Designing a minibinder against a Bdellovibrionales phosphoribohydrolase

A phenylalanine sits on a helix of the target, between a proline and a second phenylalanine, with a loop leucine and several acidic side chains sharing the same site. The target is cytokinin riboside 5'-monophosphate phosphoribohydrolase from a Bdellovibrionales bacterium, possibly just one domain of it. Every structure and outcome here is computed, and none is measured.

Target sequence: MSASVCVFCSASDHVSPFFFSEIEILGRLLAEAGLEVWYGGASVGLMGRLADSVIEHGGVVKGIMPRAFEDKEIIHQGLAELIHVDTLVERKEMMMAKADAFLAFPGGVGTLDELMEVMAHRQLGLTQKPLIVMNILDFWRGFLDSLVEMQQQRMISMGLDDLFDVVEQPQEALTLLHKYGLVGSSPG

Starting binder sequence: SEALALLIYYLKKYAEFAQELEKKYPDAIGVFEKVAGNAENGDPNDEEQDEKDDQDIDDFLDDNPEEEPQDQWLLKKLIQAYRRTMKRAKRRLQ

Structure prediction before any mutation:
Amino acid sequence: MSASVCVFCSASDHVSPFFFSEIEILGRLLAEAGLEVWYGGASVGLMGRLADSVIEHGGVVKGIMPRAFEDKEIIHQGLAELIHVDTLVERKEMMMAKADAFLAFPGGVGTLDELMEVMAHRQLGLTQKPLIVMNILDFWRGFLDSLVEMQQQRMISMGLDDLFDVVEQPQEALTLLHKYGLVGSSPG
Amino acid sequence: SEALALLIYYLKKYAEFAQELEKKYPDAIGVFEKVAGNAENGDPNDEEQDEKDDQDIDDFLDDNPEEEPQDQWLLKKLIQAYRRTMKRAKRRLQ
Repeated sequence: MSASVCVFCSASDHVSPFFFSEIEILGRLLAEAGLEVWYGGASVGLMGRLADSVIEHGGVVKGIMPRAFEDKEIIHQGLAELIHVDTLVERKEMMMAKADAFLAFPGGVGTLDELMEVMAHRQLGLTQKPLIVMNILDFWRGFLDSLVEMQQQRMISMGLDDLFDVVEQPQEALTLLHKYGLVGSSPG
Repeated sequence: SEALALLIYYLKKYAEFAQELEKKYPDAIGVFEKVAGNAENGDPNDEEQDEKDDQDIDDFLDDNPEEEPQDQWLLKKLIQAYRRTMKRAKRRLQ
């Protein structure tokens, strides 16, 4: 049984080519590690590029798509599995149930929403599954600084290092997944 | 070492986008080399120099106005990431 990760990322086509390059690397590394990849299911933007990269490198990619988004995000046709849900709440619940770990790639409000859902569950002890924040080019600096302020004001009662990991590039995420025992020596 | 690998990573990323960045920001490599040189030759704990260099980056971007915000962001962040990694590497050698 292959372990799985869920990647939170944007469906926007309007982001820098730099982020497209980085998510291609992430997709390749996840595929080469034999990890199954869950994501939003879209064929466009960073989501589409992630899925294409995983597939191009022989990996398995699976999607969870709210019906309201299907016209805007165009379902990817190469998915090994697609789960249709009715609400964003259901999407997040399914993502958290299906994956063994979570990677937050640079993204917008939807990415932040998904990232915070996992973080809140970890703080409450409802999951022990790893959460890795991919702070590529310090993209998440403003968000991370806000969390530090919340901790300084005692609105967060535990150490931020206990809630999530922070990495600066895709390979570091794979190194952590290996440390967590999610990347075996078995072929994917 | 890990710090060297990360420095090479950021140099490769800058090179990948250098052609496009130089079209939009003439002499962007000069700004990169100046900030990188300050990080390499200076005190790794000197935050005042970092603030001055960030202002130099902002002044350079302001002299090249009306480019896409994403390109301005990318140039600044690549320079800052390289500086941060160089300073981190120097601290480990102390």

The 94-residue binder meets the site with its first and fourth helices. Each variant is built on the running best and compared with it, beginning with this starting design.

1. Q: Does L78E+R84L leave binding intact? A: No, it is predicted to impair binding severely. In the binder's fourth helix, Leu78 rests against the target's Leu137, while Arg84 grazes the target's Asp138 and Glu168. The variant has no reliable placement. Putting a charge beside a leucine and removing a positive charge near acids could both be costly.

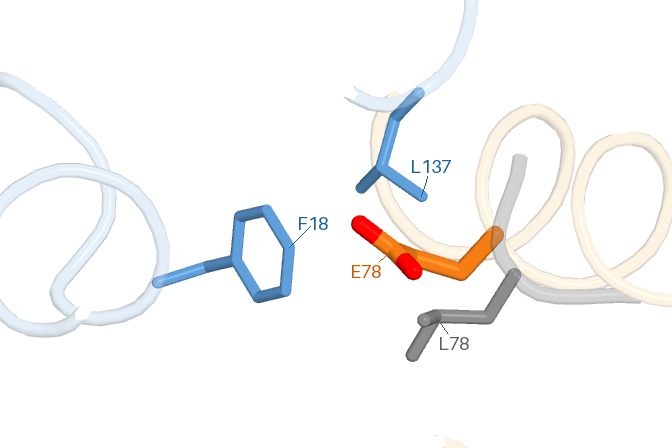
L78E laid onto the earlier pose near the target's Phe18 and Leu137, with the old side chain gray, the new one orange and target residues blue. These views use one predicted model apiece and draw its polar contacts as dashes; the text follows the consensus of the predictions, so the two can differ.

2. Q: Is the P69A+A81S variant an improvement over the running best? A: Yes, a predicted improvement, and both changes carry forward. In the fourth helix, position 69 makes no lasting target contact and position 81 only brushes the target's Leu137, before and after. Elsewhere, binder Leu6 gains contact with the target's Glu168, and binder Tyr10 hydrogen-bonds to it. Replacing proline may steady the helix, but the edited residues' contacts do not explain the gain.

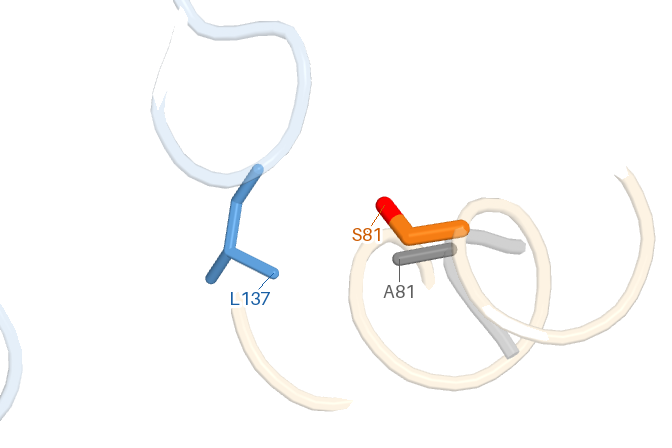
A81S beside the target's Leu137.

3. Q: Does Y9S+Y10L favour binding or disfavour it? A: The prediction disfavours it. In the first helix, Tyr9 hydrogen-bonds to the target's Glu22 and lies against that residue and Gln169; Tyr10 touches the target's Leu137 and hydrogen-bonds to Glu168. Ser9 only skims the target and Leu10 loses its hold. A new salt bridge from binder Lys77 to target Asp138 apparently cannot make up for both rings.

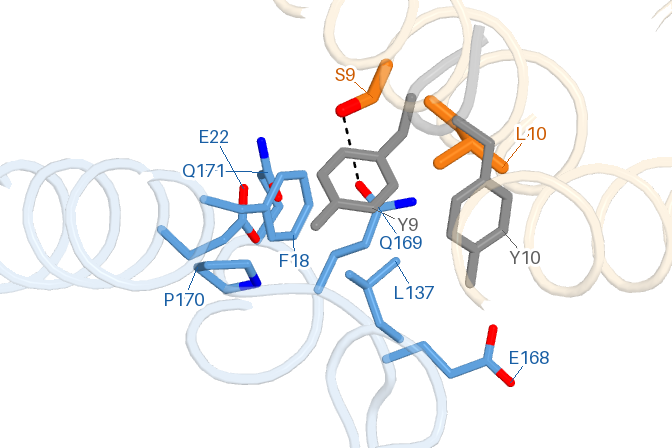
Y9S+Y10L with the target's Glu22, Leu137, Glu168 and Gln169.

4. Q: Would ordering K77Y+T85V give me a better binder than I have now? A: No, a much worse one is expected. In the fourth helix, Lys77 lies against the target's Leu137 and Thr85 grazes its Glu168. No dependable pose emerges for the variant. Lysine may suit this spot by offering a greasy stem to the leucine and a positive tip near the target's Asp138, though Val85 could share the blame.

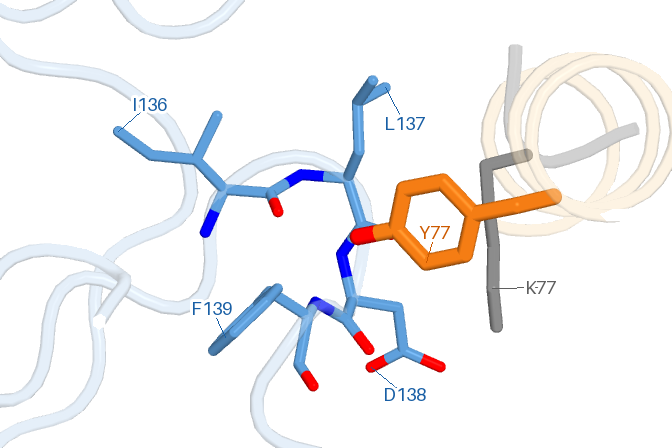
K77Y laid onto the earlier pose near the target's Leu137, Asp138 and Phe139.

5. Q: Tell me whether F17V+Q70W affects how the binder binds the target. A: It doesn't appear to change predicted strength, so the running best stays. In the first helix, Val17 gives up Phe17's contacts with the target's Pro17 and Phe18. In the fourth, Trp70 trades Gln70's hydrogen bond to the backbone of target His14 for contact with target Val15 and Ser16. The gains and losses may cancel.

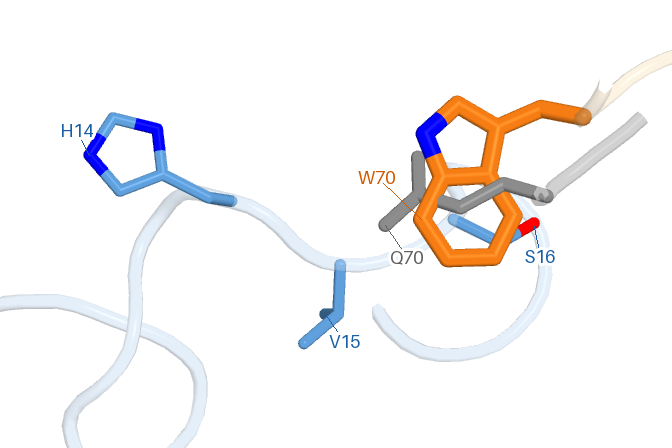
Q70W beside the target's His14, Val15 and Ser16.

6. Q: Does Y9K+K77E leave binding intact? A: No, modelled binding suffers badly, and the variant cannot be placed with confidence. The binder loses both the Tyr9 ring at the target's Glu22 and Gln169 and the lysine at its Leu137. Glu77 might also be repelled by the target's Asp138, but the two changes cannot be separated.

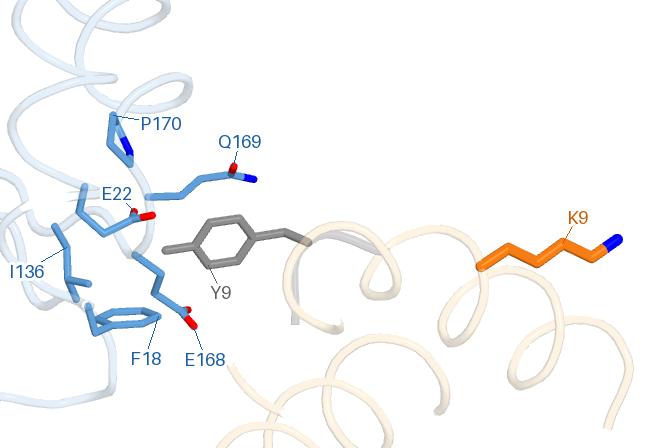
Y9K laid onto the earlier pose near the target's Glu22, Glu168 and Gln169.

7. Q: Is the Y9L+W73F variant an improvement over the running best? A: No, it is a large predicted step backward, with no trustworthy pose. Binder Trp73, in the fourth helix, spans the target's Phe19, Leu137 and Phe139, and a smaller ring may not cover that hydrophobic patch. Leucine also lacks the flat ring and hydroxyl that binder Tyr9 presents to the target's Glu22.

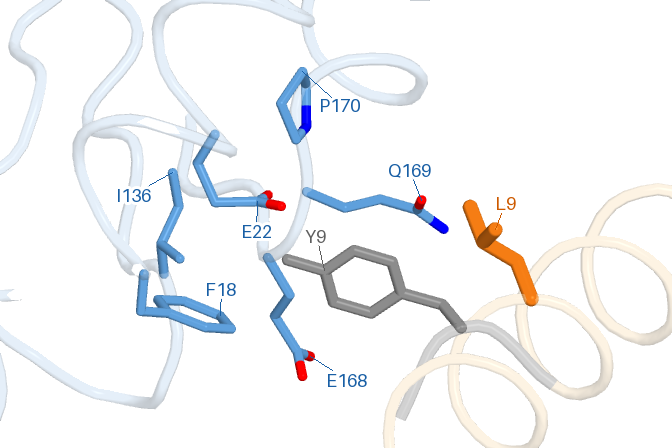
Y9L laid onto the earlier pose near the target's Phe18, Glu22 and Gln169.

8. Q: Does W73V+T85N favour binding or disfavour it? A: It is computed to disfavour binding. Binder Val73 no longer holds the target's Phe19, Leu137 or Phe139, and binder Tyr10 leaves that leucine too. Asn85 turns threonine's glancing contact with the target's Glu168 into a hydrogen bond, which probably cannot repay the lost hydrophobic burial.

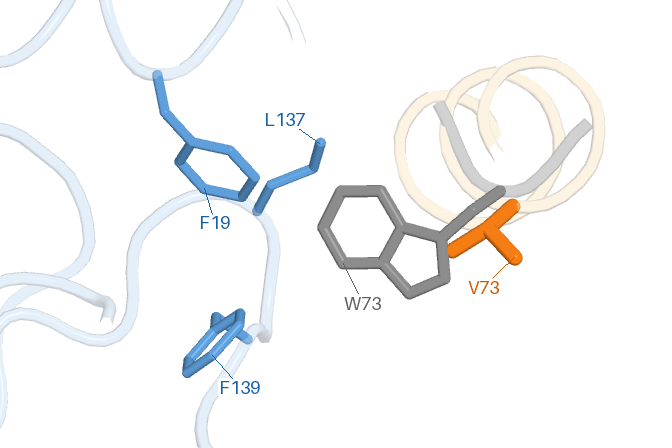
W73V facing the target's Phe19, Leu137 and Phe139.

9. Q: Would ordering K13D+E16I give me a better binder than I have now? A: No, the prediction is for a far worse binder with no settled placement. In the first helix, Lys13 lies along the target's Phe18, hydrogen-bonds to Ser21 and forms a salt bridge with Glu22, whereas binder Glu16 just brushes that serine. A short, negative aspartate facing the target's glutamate seems the likelier problem.

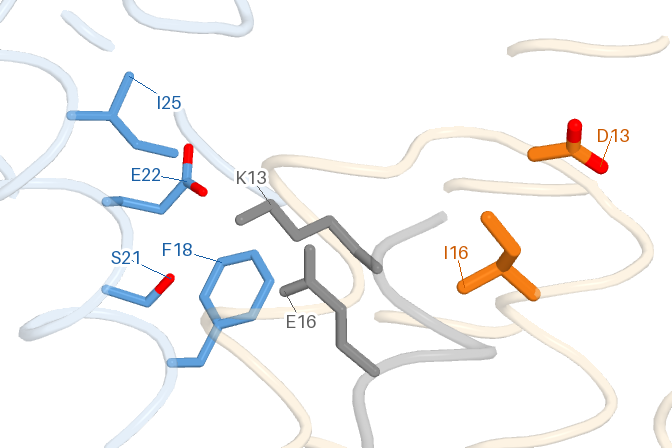
K13D+E16I laid onto the earlier pose near the target's Phe18, Ser21 and Glu22.

10. Q: Tell me whether K13R+K77I affects how the binder binds the target. A: It seems to: predicted binding weakens sharply, leaving the pose uncertain. Binder Arg13 keeps the charge, but its broad tip may not fit as lysine does among the target's Phe18, Ser21 and Glu22. Ile77 could be responsible instead, since it puts a branched, uncharged side chain in place of the lysine at the target's Leu137.

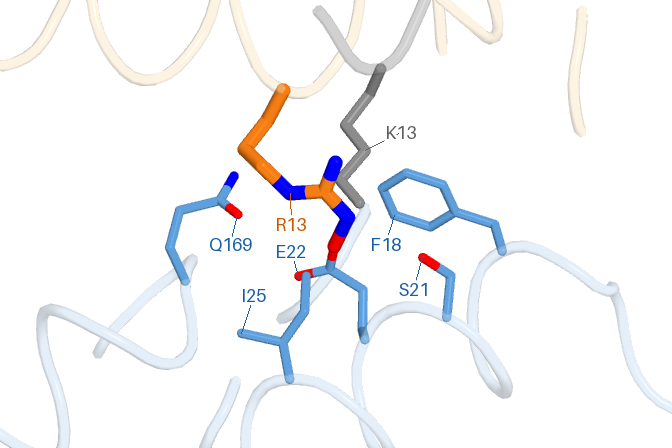
K13R with the target's Phe18, Ser21 and Glu22.

11. Q: Does Y9K+S81L leave binding intact? A: No, it impairs modelled binding. Binder Leu81 leans on the target's Leu137, which serine only skimmed, but Lys9 keeps none of tyrosine's contacts with target Glu22 and Gln169. Binder Leu6 and Tyr10 lose contacts as well, while binder Tyr14 reaches the target's Phe18. A positive charge seems a poor substitute for the ring at position 9.

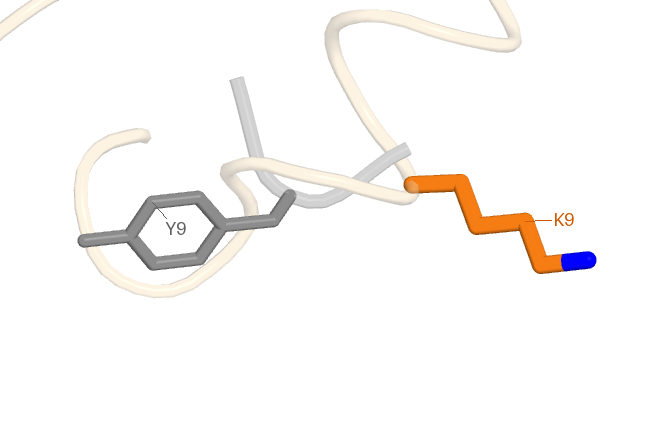
Y9K, with the old binder laid onto the new pose and no target residue near enough to draw.

12. Q: Is the K13E+W73M variant an improvement over the running best? A: No, it is predicted to be a major step backward, without a credible pose. Binder Glu13 reverses the charge that paired with the target's Glu22. Met73 offers a slim, flexible chain where tryptophan covered the target's Phe19, Leu137 and Phe139. Either loss could be enough.

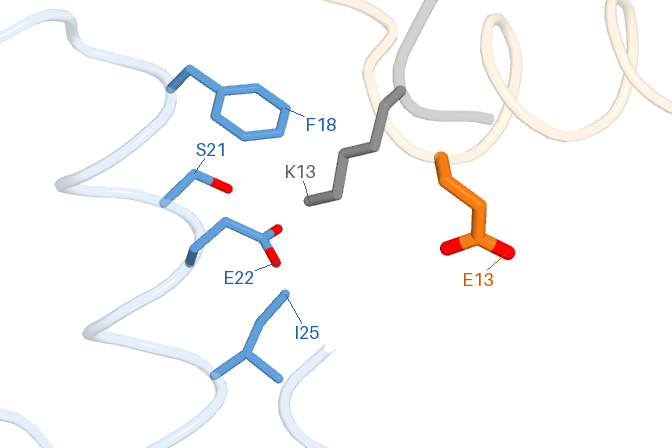
K13E laid onto the earlier pose near the target's Phe18, Ser21 and Glu22.

13. Q: Does E16Q+L78D favour binding or disfavour it? A: The prediction strongly disfavours it and gives no firm placement. Binder Glu16 hardly meets the target's Ser21, so glutamine looks like the milder change. Asp78 replaces the leucine against the target's Leu137. As with glutamate in variant 1, an acid probably sits badly on this hydrophobic surface, though neither was tested alone.

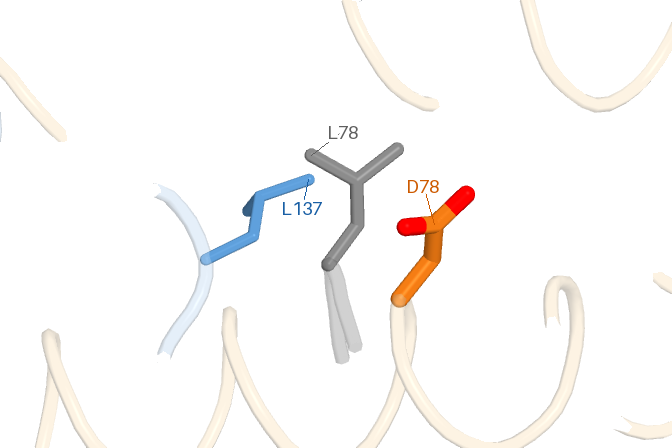
L78D laid onto the earlier pose beside the target's Leu137.

14. Q: Would ordering Y9F+N45D give me a better binder than I have now? A: Yes, a much better one is expected, and both changes carry forward. The pose shifts. Phe9 leaves tyrosine's partners, the target's Glu22 and Gln169, and settles against its Ile25. Binder Tyr10 moves off the target's Leu137 and takes over the hydrogen bond to Glu22, while binder Leu6 moves to target Gln171. Dropping the hydroxyl may free the ring to find a greasier partner. Position 45, in a binder loop, has no lasting target contact either way, though an indirect contribution remains possible.

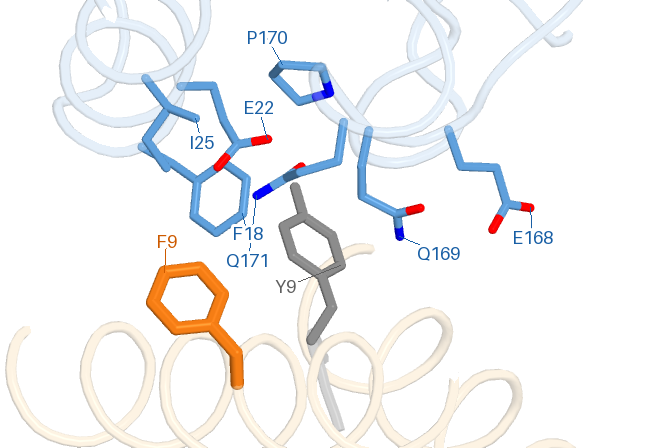
Y9F with the target's Glu22, Ile25 and Gln169.

15. Q: Tell me whether A3E+E40K affects how the binder binds the target. A: It doesn't appear to in the prediction, and the running best stays. Position 3, in the first helix, and position 40, in the second, do not engage the target before or after, which probably explains why they tolerate new charges.

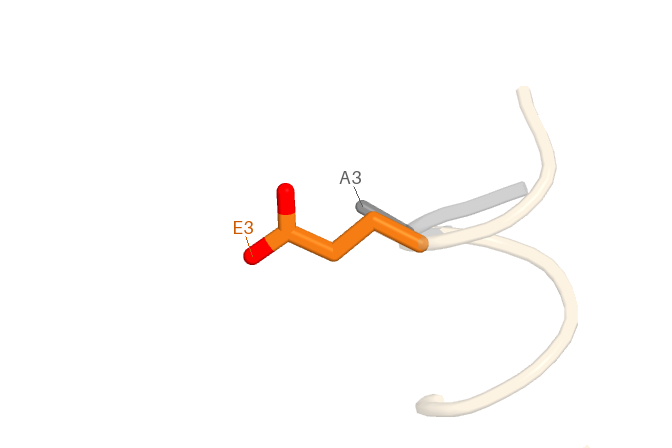
A3E, with no target residue near enough to draw.

16. Q: Does F17L+R88F leave binding intact? A: No, predicted binding falls steeply and no convincing pose remains. Binder Phe17 rests on the target's Pro17 and Phe18. Arg88, in the fourth helix, forms salt bridges with the target's Glu168 and Glu172, which phenylalanine cannot do. Since variant 5 lost the ring at position 17 without a net cost, the missing arginine is the stronger suspect.

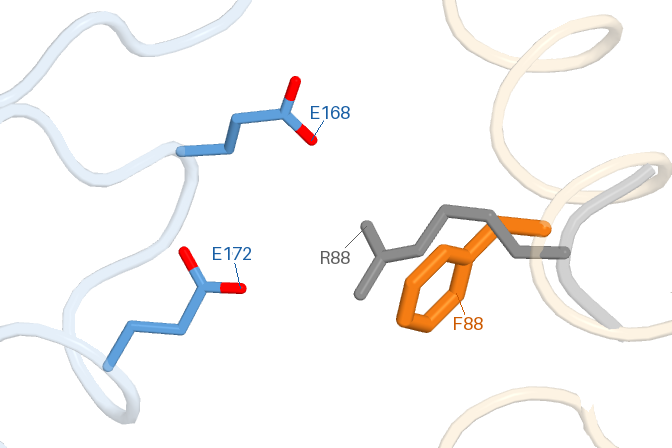
R88F laid onto the earlier pose near the target's Glu168 and Glu172.

17. Q: Is the F17Y+R84N variant an improvement over the running best? A: No, it is predicted to be on par, so neither change is kept. Binder Tyr17 preserves the ring's contacts with the target's Pro17 and Phe18. Asn84 loses arginine's salt bridge to target Glu168, while binder Leu74 and Leu78 gain contact with target Ser16 and Leu137, respectively. That bridge seems dispensable here, perhaps because binder Arg88 serves the same glutamate.

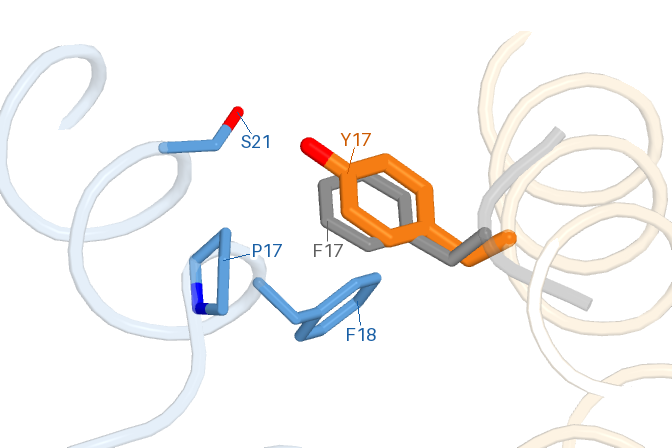
F17Y beside the target's Pro17, Phe18 and Ser21.

18. Q: Does E67M+M86Y favour binding or disfavour it? A: The prediction favours it, and both changes are kept. Neither position 67, in a binder loop, nor position 86, in the fourth helix, holds the target before or after. Binder Tyr10 gains contact with the target's Gln171, while binder Arg88 loses its bridge to target Glu172. These contacts do not clearly explain the gain.

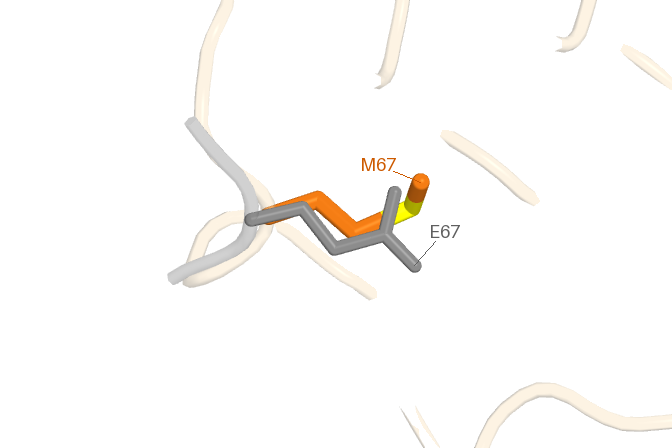
E67M, with no target residue near enough to draw.

The best design overall is variant 18, which carries Y9F+N45D+E67M+P69A+A81S+M86Y. It is predicted to bind far better than the start, with a confidently modelled interface.

Final binder sequence: SEALALLIFYLKKYAEFAQELEKKYPDAIGVFEKVAGNAENGDPDDEEQDEKDDQDIDDFLDDNPEMEAQDQWLLKKLIQSYRRTYKRAKRRLQ

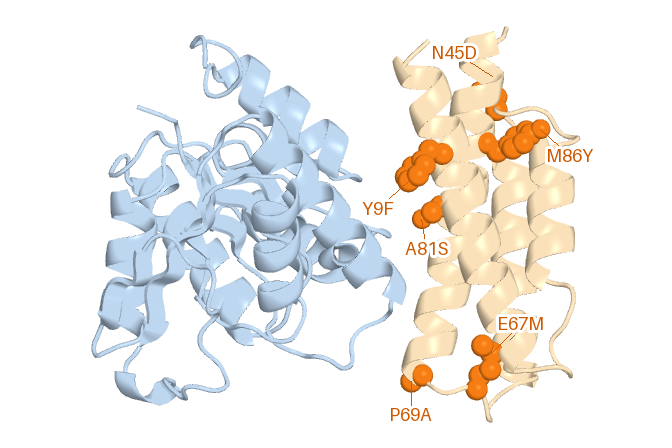
The final complex, with the target pale blue, the binder pale orange and side chains that differ from the start as orange spheres.

What does this target want from a binder? On the binder's first helix, the predictions favour an aromatic ring at position 9, best as phenylalanine against the target's Ile25. They favour Tyr10, which hydrogen-bonds to the target's Glu22 and Gln171, and Lys13, which joins its Phe18, Ser21 and Glu22. Binder Tyr14 adds contact with target Phe18 and Leu137, and position 17 accepts either phenylalanine or tyrosine over target Pro17 and Phe18.

On the fourth helix, they favour the large Trp73 across the target's Phe19, Leu137 and Phe139, with hydrophobic Leu78 against its Phe18 and Leu137. Positive side chains suit the acidic rim: binder Lys77 pairs with target Asp138 and binder Arg88 with target Glu168, while Arg84 seems more expendable.

The predictions weigh against acids at binder positions 13, 77 and 78, smaller side chains at 73, non-aromatic ones at 9, and losing the charge at 88. Because every variant pairs its changes, these preferences remain inferences about single positions.